# Reading an antibody interface on cytochrome c

An asparagine sits between the two cysteines of the heme-attachment motif in our target, a bacterial cytochrome c. Around it lie a helix bearing acidic side chains and a partly hydrophobic loop. The binder is an antibody Fv with two chains, VH and VL. All structures and binding effects here come from computation, not measurement.

Target sequence: MDRGVIIYEDFCMNCHLVDGEGVENVIPPLALSDFLMKNREESLKVVKFGQSGKIVVNGKTYNGTMTAMGLTGQEIADVMNYITNSFGNSNAIKFTEQEVLKIEK

Starting design: VH: EVQLVQSGAEVKKPGSSVKVSCKASGGTFSISAISWVRQAPGQGLEWMGGILPIADLTNYAQKFQGRVTITADESTSTAYMELSSLRSEDTAVYYCARRPSGRDPRPGISWGQGTLVTVSS VL: NFMLTQPHSVSESPGKTVTISCTRSSGKLDGNYLYWYQQRPGSAPTTVIYRVNNPPSGVPDRFSGSIDSSSNSASLTISGLKTEDEADYYCQSYGKYPINLVFGGGTKLTVL

Predicted complex (target, then binder):
Amino acid sequence: MDRGVIIYEDFCMNCHLVDGEGVENVIPPLALSDFLMKNREESLKVVKFGQSGKIVVNGKTYNGTMTAMGLTGQEIADVMNYITNSFGNSNAIKFTEQEVLKIEK
Amino acid sequence: EVQLVQSGAEVKKPGSSVKVSCKASGGTFSISAISWVRQAPGQGLEWMGGILPIADLTNYAQKFQGRVTITADESTSTAYMELSSLRSEDTAVYYCARRPSGRDPRPGISWGQGTLVTVSS
Amino acid sequence: NFMLTQPHSVSESPGKTVTISCTRSSGKLDGNYLYWYQQRPGSAPTTVIYRVNNPPSGVPDRFSGSIDSSSNSASLTISGLKTEDEADYYCQSYGKYPINLVFGGGTKLTVL
């Protein structure tokens, strides 16, 4: 069983939806997301600590709140590896628990 | 643990409306996906619509568009389904179903106990 | 946007094995989002298989699932059939949204 898909289904899918498309003008997409794929450290901060305020994804502005989900460092690594290699995304550089644990706000 | 408790059975006349409540406990209500599914006597499960409270997103089955309204009250962790212009064919058990977000020992959907709505003259 | 088709009924004797199919009408069946529910008369449905082939805790491992890409279908298999398995069974997947539940028509299982 892919650990990342379990985490996505349980913690992310209700908001980012089945195919990572998000909700236009409300919830940014993960599918083909320039923010996600070009901002590795900042993406980890979003998942680890949550996000509020203005963010630009694929040229569109989103101004909502994503609460921290209480995931462990390993769970964050697993879901990030799934997300960055799903929904049309491709990422050759694996996320690790140690990388996640070093992230500070 | 996730638990869904629905309002009690109702008997309605044709042409009236019914509003069924579904109080959720456990998990975080605002990030839950809440759906309404009905089952007429001897029939299968029929999806009516649902709500994602955090996105204020509702989506309805085409069959019910214009007659169904689904809402949520985050302060009470309660979802509502209102069906108007009732007909005898609307006699069914109405279920709320919740896909919670977060840690859940039973993956998939949690179901309310069901609310029987009887439409008769 | 798609339908899930199940046989209306199946029957089999105690101790034997039964298989219930669930065929998706259009688009590729995605095993990550295929669920099976059991419903006994007068009760709400309960999950017996999640993500194609995973019985939840408390569900006997004689309940199993599979997917066949060539026929675009999933199957629920119940081995060692018991009279208590007599129920209606529904497959379910998601449409566009996680609130958009797509159900099969249901299969009545009779244990003779």

Numbering is sequential along each chain and follows no antibody scheme. Binder residues carry VH or VL, and residues without a chain label are the target's. Each step edits the template, the best design so far, and is compared with it.

## Step 1: VH G102P and VL G95E

Against the target, the VH G102P and VL G95E variant is predicted to perform far worse than the template. VH G102, in CDR-H3, makes a backbone-to-backbone hydrogen bond with D10, while VL G95, in CDR-L3, only grazes V18. The variant cannot be placed reliably on the target. Proline lacks an amide hydrogen and restricts the backbone, and glutamate adds bulk and charge, so either could be responsible.

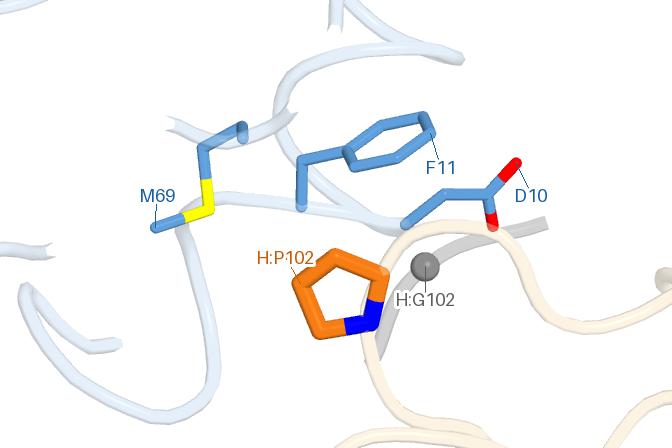
VH G102P near target D10, F11 and M69, with the old side chain gray, the new one orange and target residues blue. Here and below, any dashes link polar atoms that lie close in one sampled model; some don't hold up in repeat predictions, and the text doesn't count them.

## Step 2: VH G102Y

The VH G102Y variant shows poorer predicted binding. Tyrosine keeps a backbone hydrogen bond to D10 and lies against D10 and F11, and VL Y33 gains a hydrogen bond to Y82. However, VH R99 loses its backbone bond to N14, and VH S101 its bond to D10. Fitting the ring appears to disturb its neighbors in the loop.

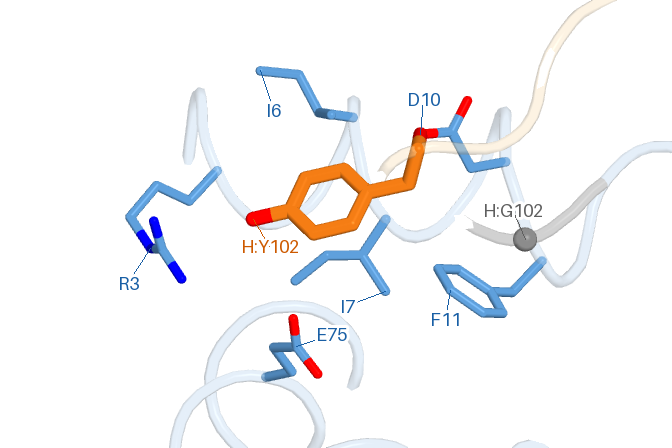
VH G102Y near target D10 and F11, with the old binder laid onto the new pose.

## Step 3: VH P100E and VH R103G

For VH P100E with VH R103G, the prediction is unfavorable. VH R103 rests on F11, hydrogen-bonds to the G70 backbone and forms a salt bridge with E75, whereas glycine merely brushes D10 and F11. VH position 100 makes little contact either way. Losing the arginine is the likelier cause, although the edits are not separated, and a new salt bridge from VH R99 to E9 does not compensate.

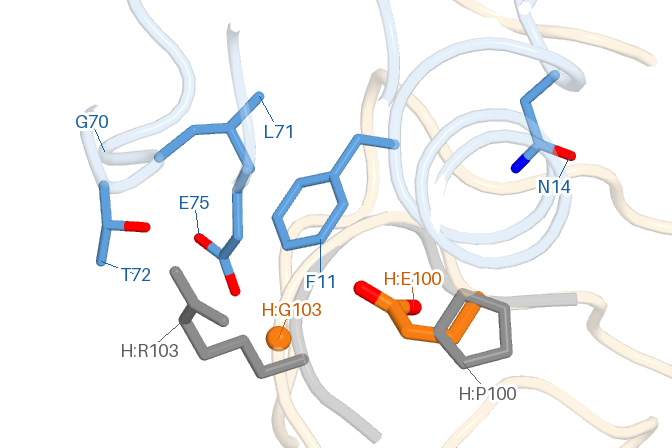
VH R103G and VH P100E with target F11, N14, G70 and E75.

## Step 4: VH S101N

The VH S101N variant is expected to perform on par with the template. Serine's hydrogen bond to the D10 backbone gives way to contact between asparagine and F11, and VL Y33 gains a bond to Y82. These changes may roughly cancel, and the template keeps serine.

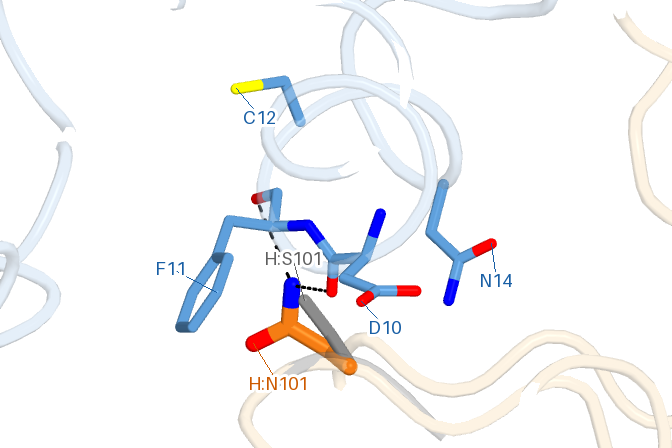
VH S101N beside target D10, F11, C12 and N14.

## Step 5: VL Y33F and VL P56A

The VL Y33F and VL P56A variant shows essentially unchanged binding in the model. In CDR-L1, phenylalanine keeps tyrosine's contacts with M13 and V18 and adds E9, while VH R99 gains a salt bridge to E9. VL position 56, in CDR-L2, has no lasting target contact before or after. Neither edit is kept.

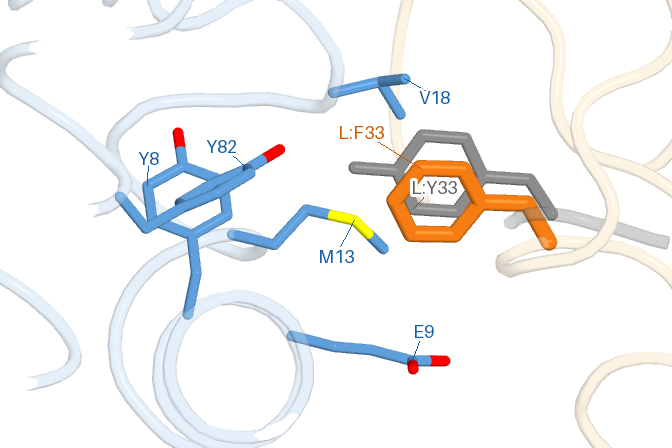
VL Y33F among target E9, M13, V18 and Y82.

## Step 6: VL Y33F

VL Y33F alone has no appreciable predicted effect. The contacts change just as in step 5, which suggests that both the tyrosine hydroxyl and VL P56 matter little on this template. The edit is not carried forward.

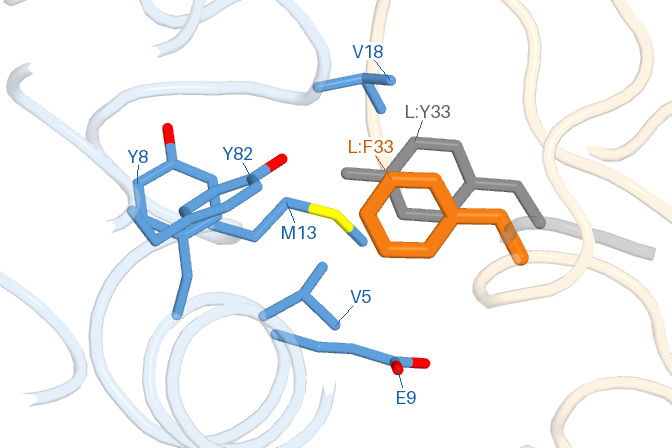
VL Y33F with target V5, E9, M13 and V18.

## Step 7: VH R99K

Against the target, the VH R99K variant is predicted to perform better than the template. Lysine preserves this CDR-H3 position's hydrogen bonds to the E9 backbone and to N14, while its packing shifts from M13 to E9. A slim amine may fit against the helix more easily than arginine's broad guanidinium group, with the same positive charge. This variant becomes the template, and some neighboring contacts shift with it.

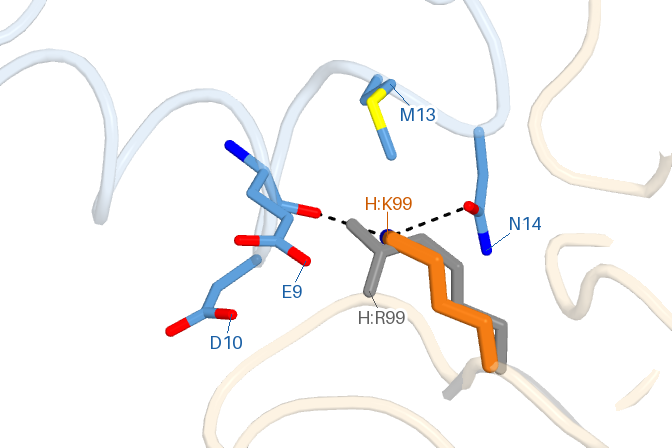
VH R99K against target E9, D10, M13 and N14.

## Step 8: VL Y33F and VL P98L

The VL Y33F and VL P98L variant shows poorer computed binding. On this template VL Y33 hydrogen-bonds to Y82, which phenylalanine cannot do. In CDR-L3, leucine keeps proline's contact with M13 but trades L17 for N14. VH I54 also leaves C15, and VL Y94 loses a hydrogen bond to E9. Step 6 points toward the proline edit as the cause, though that comparison uses an earlier template.

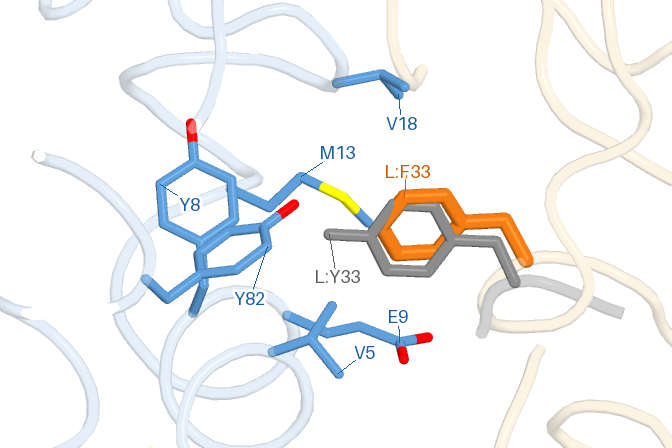
VL Y33F facing target V5, E9, M13, V18 and Y82.

## Step 9: VH L52Y

VH L52Y is modelled as unfavorable. Leucine, in CDR-H2, sits against N14, and tyrosine keeps that contact while reaching L17. Elsewhere, VL P98 picks up V18 and VH I54 loses C15. The larger ring may displace its loop, but the contacts do not clearly explain the result.

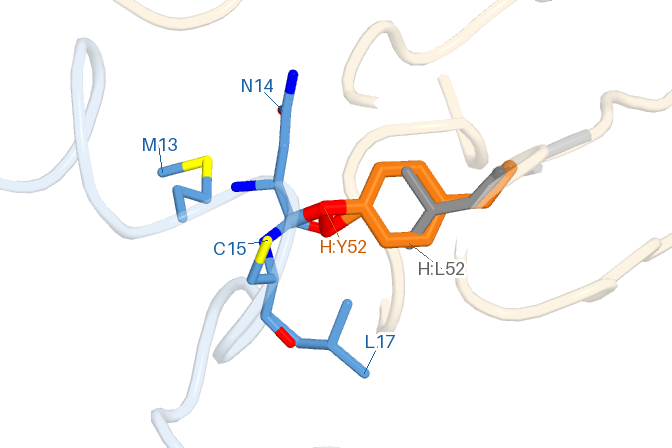
VH L52Y beside target N14, C15 and L17.

## Step 10: VL R51K

The VL R51K variant is predicted to perform about as well as the template. Arginine, in CDR-L2, touches I6 and forms salt bridges with E9 and D10. Lysine retains I6 and the D10 bridge but only leans on E9. VH L57 gains contact with L17, while VH I54 loses C15 and VL Y94 its bond to E9. Either cation seems to suit this acidic patch, and arginine stays.

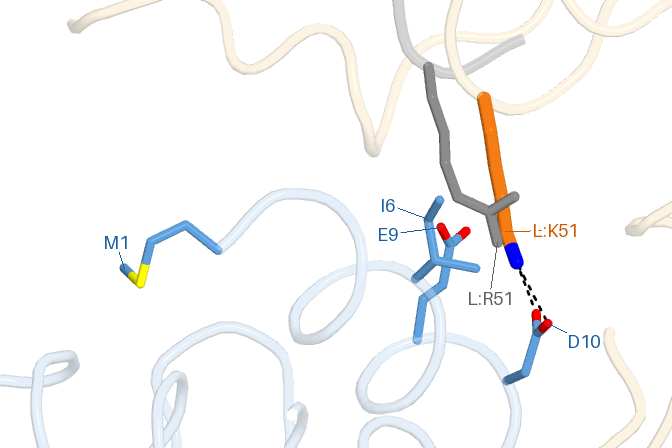
VL R51K near target I6, E9 and D10.

## Step 11: VL P98W

The VL P98W variant shows weaker predicted binding. Proline nestles against M13 and L17, but tryptophan reaches only L17, and VH I54 again loses C15. Together with step 8, this suggests that proline's compact, rigid ring suits this hydrophobic spot better than a larger side chain.

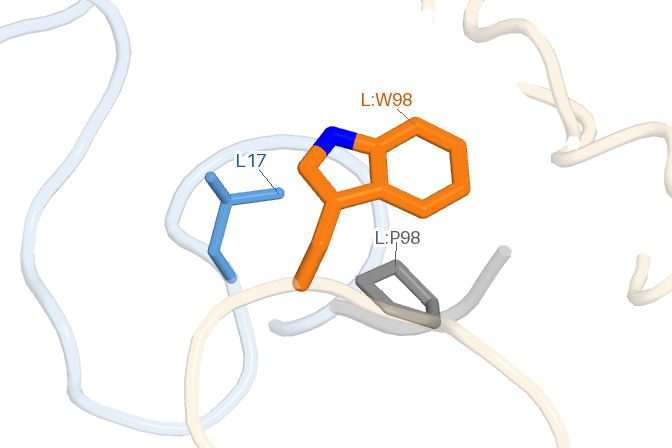
VL P98W next to target L17, with the old binder laid onto the new pose.

## Step 12: VH G102Y and VL N32F

Pairing VH G102Y with VL N32F is computed to be unfavorable. VL position 32 touches V5 with either side chain. Tyrosine keeps the backbone bond with D10 and adds packing against D10 and F11, but N14 loses its bond to the VH K99 backbone and its contact with VH S101. The resemblance to step 2 implicates the tyrosine, without clearing the other edit.

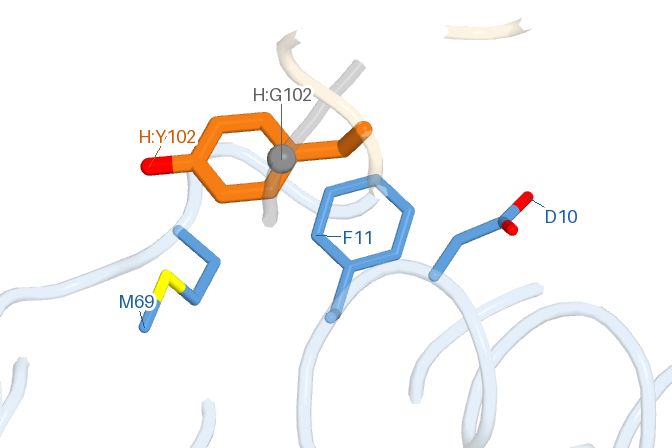
VH G102Y beside target D10, F11 and M69.

## Step 13: VH K99Y

Against the target, the VH K99Y variant is expected to perform far worse than the template. Tyrosine still touches E9 and finds a hydrogen bond to D10, but lysine's bonds to the E9 backbone and N14 disappear. VH S101 also loses N14, and VL R51 its salt bridge to D10. A rigid, neutral ring apparently cannot replace the flexible cation, and the disruption reaches both chains.

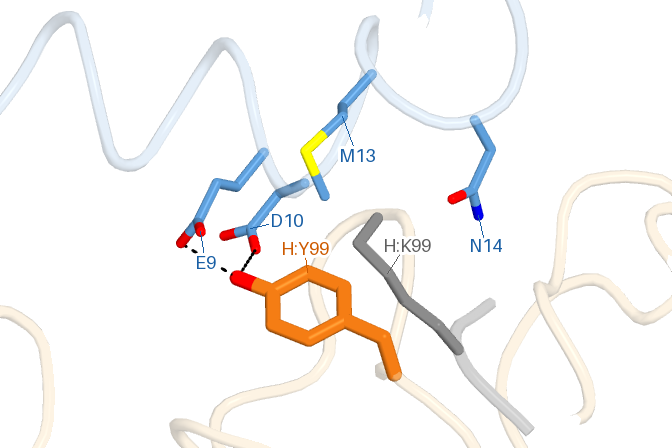
VH K99Y against target E9, D10, M13 and N14.

## Step 14: VH K99N and VH G102F

The VH K99N and VH G102F variant shows much poorer modelled binding. Asparagine, probably too short for lysine's hydrogen bonds, scarcely reaches N14. Phenylalanine keeps the backbone bond with D10 and meets F11. As in step 13, VH S101 loses N14 and VL R51 its bridge to D10. Both edits may contribute.

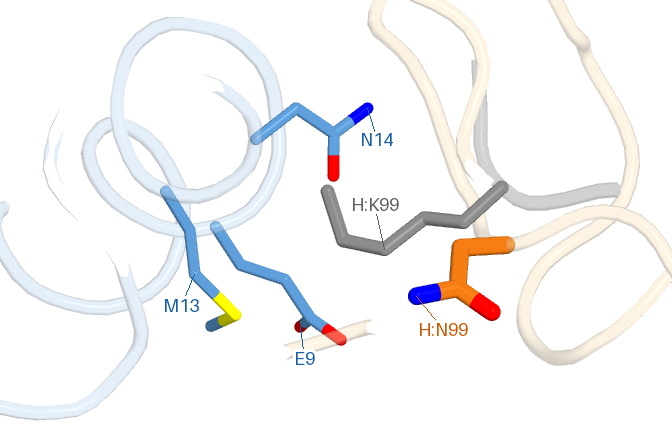
VH K99N near target E9, M13 and N14.

## Step 15: VH K99L and VL Y33N

For VH K99L with VL Y33N, the prediction is strongly unfavorable. Leucine has no polar tip and only skims N14. Asparagine gives up all of tyrosine's contacts, with V5, E9, M13, V18 and Y82. VH S101 loses N14, and new contacts from VH P100 to E9 and VL P98 to V18 do not make up the difference. The cost cannot be divided between the edits.

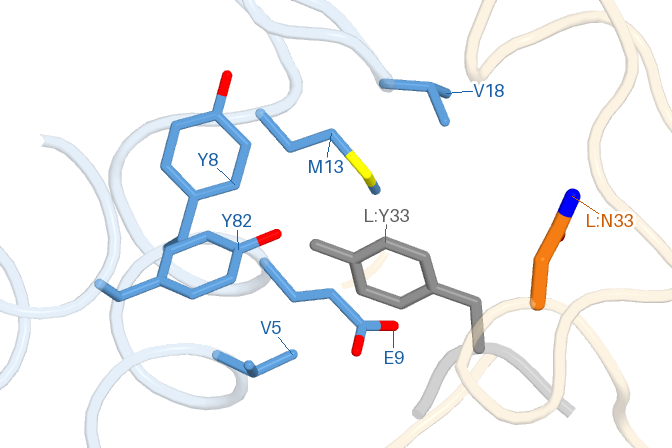
VL Y33N with target V5, E9, M13, V18 and Y82.

## Step 16: VL Y33L and VL N54K

The VL Y33L and VL N54K variant is predicted to outperform the template. Leucine retains only the contacts with E9 and M13, and VL position 54 makes no stable contact before or after. VH I54 loses C15, VH K99 its packing with E9, and VL Y94 its bond to E9. The contacts therefore do not explain the gain. Leucine may fit M13 more comfortably, or lysine may attract the acidic surface from a distance. Both edits enter the template.

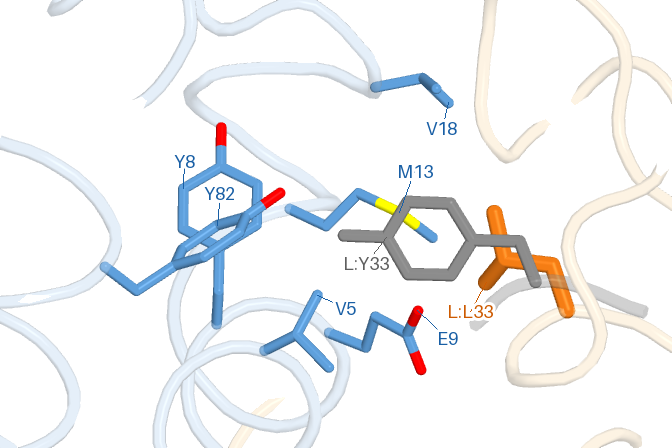
VL Y33L among target E9, M13, V18 and Y82.

## Step 17: VL D30K and VL Y97I

The VL D30K and VL Y97I variant shows better predicted binding. In CDR-L1, an aspartate with no steady partner becomes a lysine that forms a salt bridge with D19. In CDR-L3, isoleucine preserves tyrosine's contact with L17, while neighboring VL K96 loses a salt bridge to E21. Reversing the charge near an acidic loop is a plausible cause, though it is not tested alone. Both edits are kept.

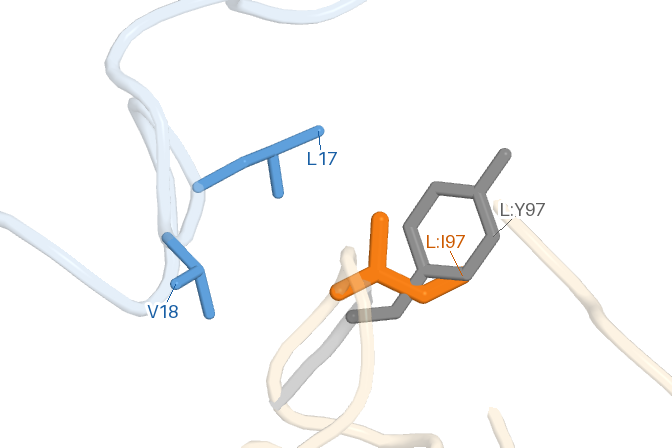
VL Y97I beside target L17 and V18.

## What this target wants from a binder

The best design carries VH R99K together with VL D30K, VL Y33L, VL N54K and VL Y97I. It is predicted to bind far better than the start, with a confidently modelled interface.

Final design: VH: EVQLVQSGAEVKKPGSSVKVSCKASGGTFSISAISWVRQAPGQGLEWMGGILPIADLTNYAQKFQGRVTITADESTSTAYMELSSLRSEDTAVYYCARKPSGRDPRPGISWGQGTLVTVSS VL: NFMLTQPHSVSESPGKTVTISCTRSSGKLKGNLLYWYQQRPGSAPTTVIYRVNKPPSGVPDRFSGSIDSSSNSASLTISGLKTEDEADYYCQSYGKIPINLVFGGGTKLTVL

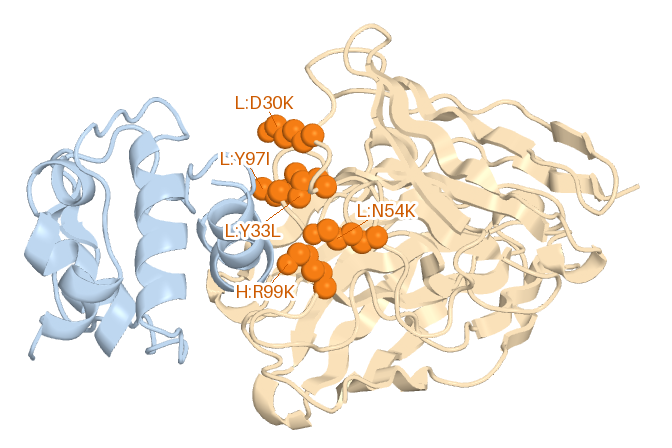
The whole final complex, with the target pale blue, the binder pale orange and side chains that differ from the start as orange spheres.

The predictions favor a CDR-H3 that hydrogen-bonds along the helix from E9 to N14. VH position 99 needs a long, flexible cation, with lysine ahead of arginine. Glycine is preferred at VH 102, against the D10 backbone, while VH 101 accepts serine or asparagine. VH R103 appears worth keeping for its reach to F11, G70 and E75.

Around this core, they favor positive charge opposite acidic residues: arginine or lysine at VL 51, by E9 and D10, and probably lysine at VL 30, by D19. Modest nonpolar side chains cover M13, N14 and L17, namely VH L52, VL L33, VL I97 and VL P98, although VL L33 and VL I97 are tested only in paired edits.

The predictions argue against neutral residues at VH 99, proline or aromatic rings at VH 102, and extra bulk at VH 52 or VL 98. A larger side chain can add contacts of its own while costing its neighbors theirs, so each edit has to be judged across the whole interface.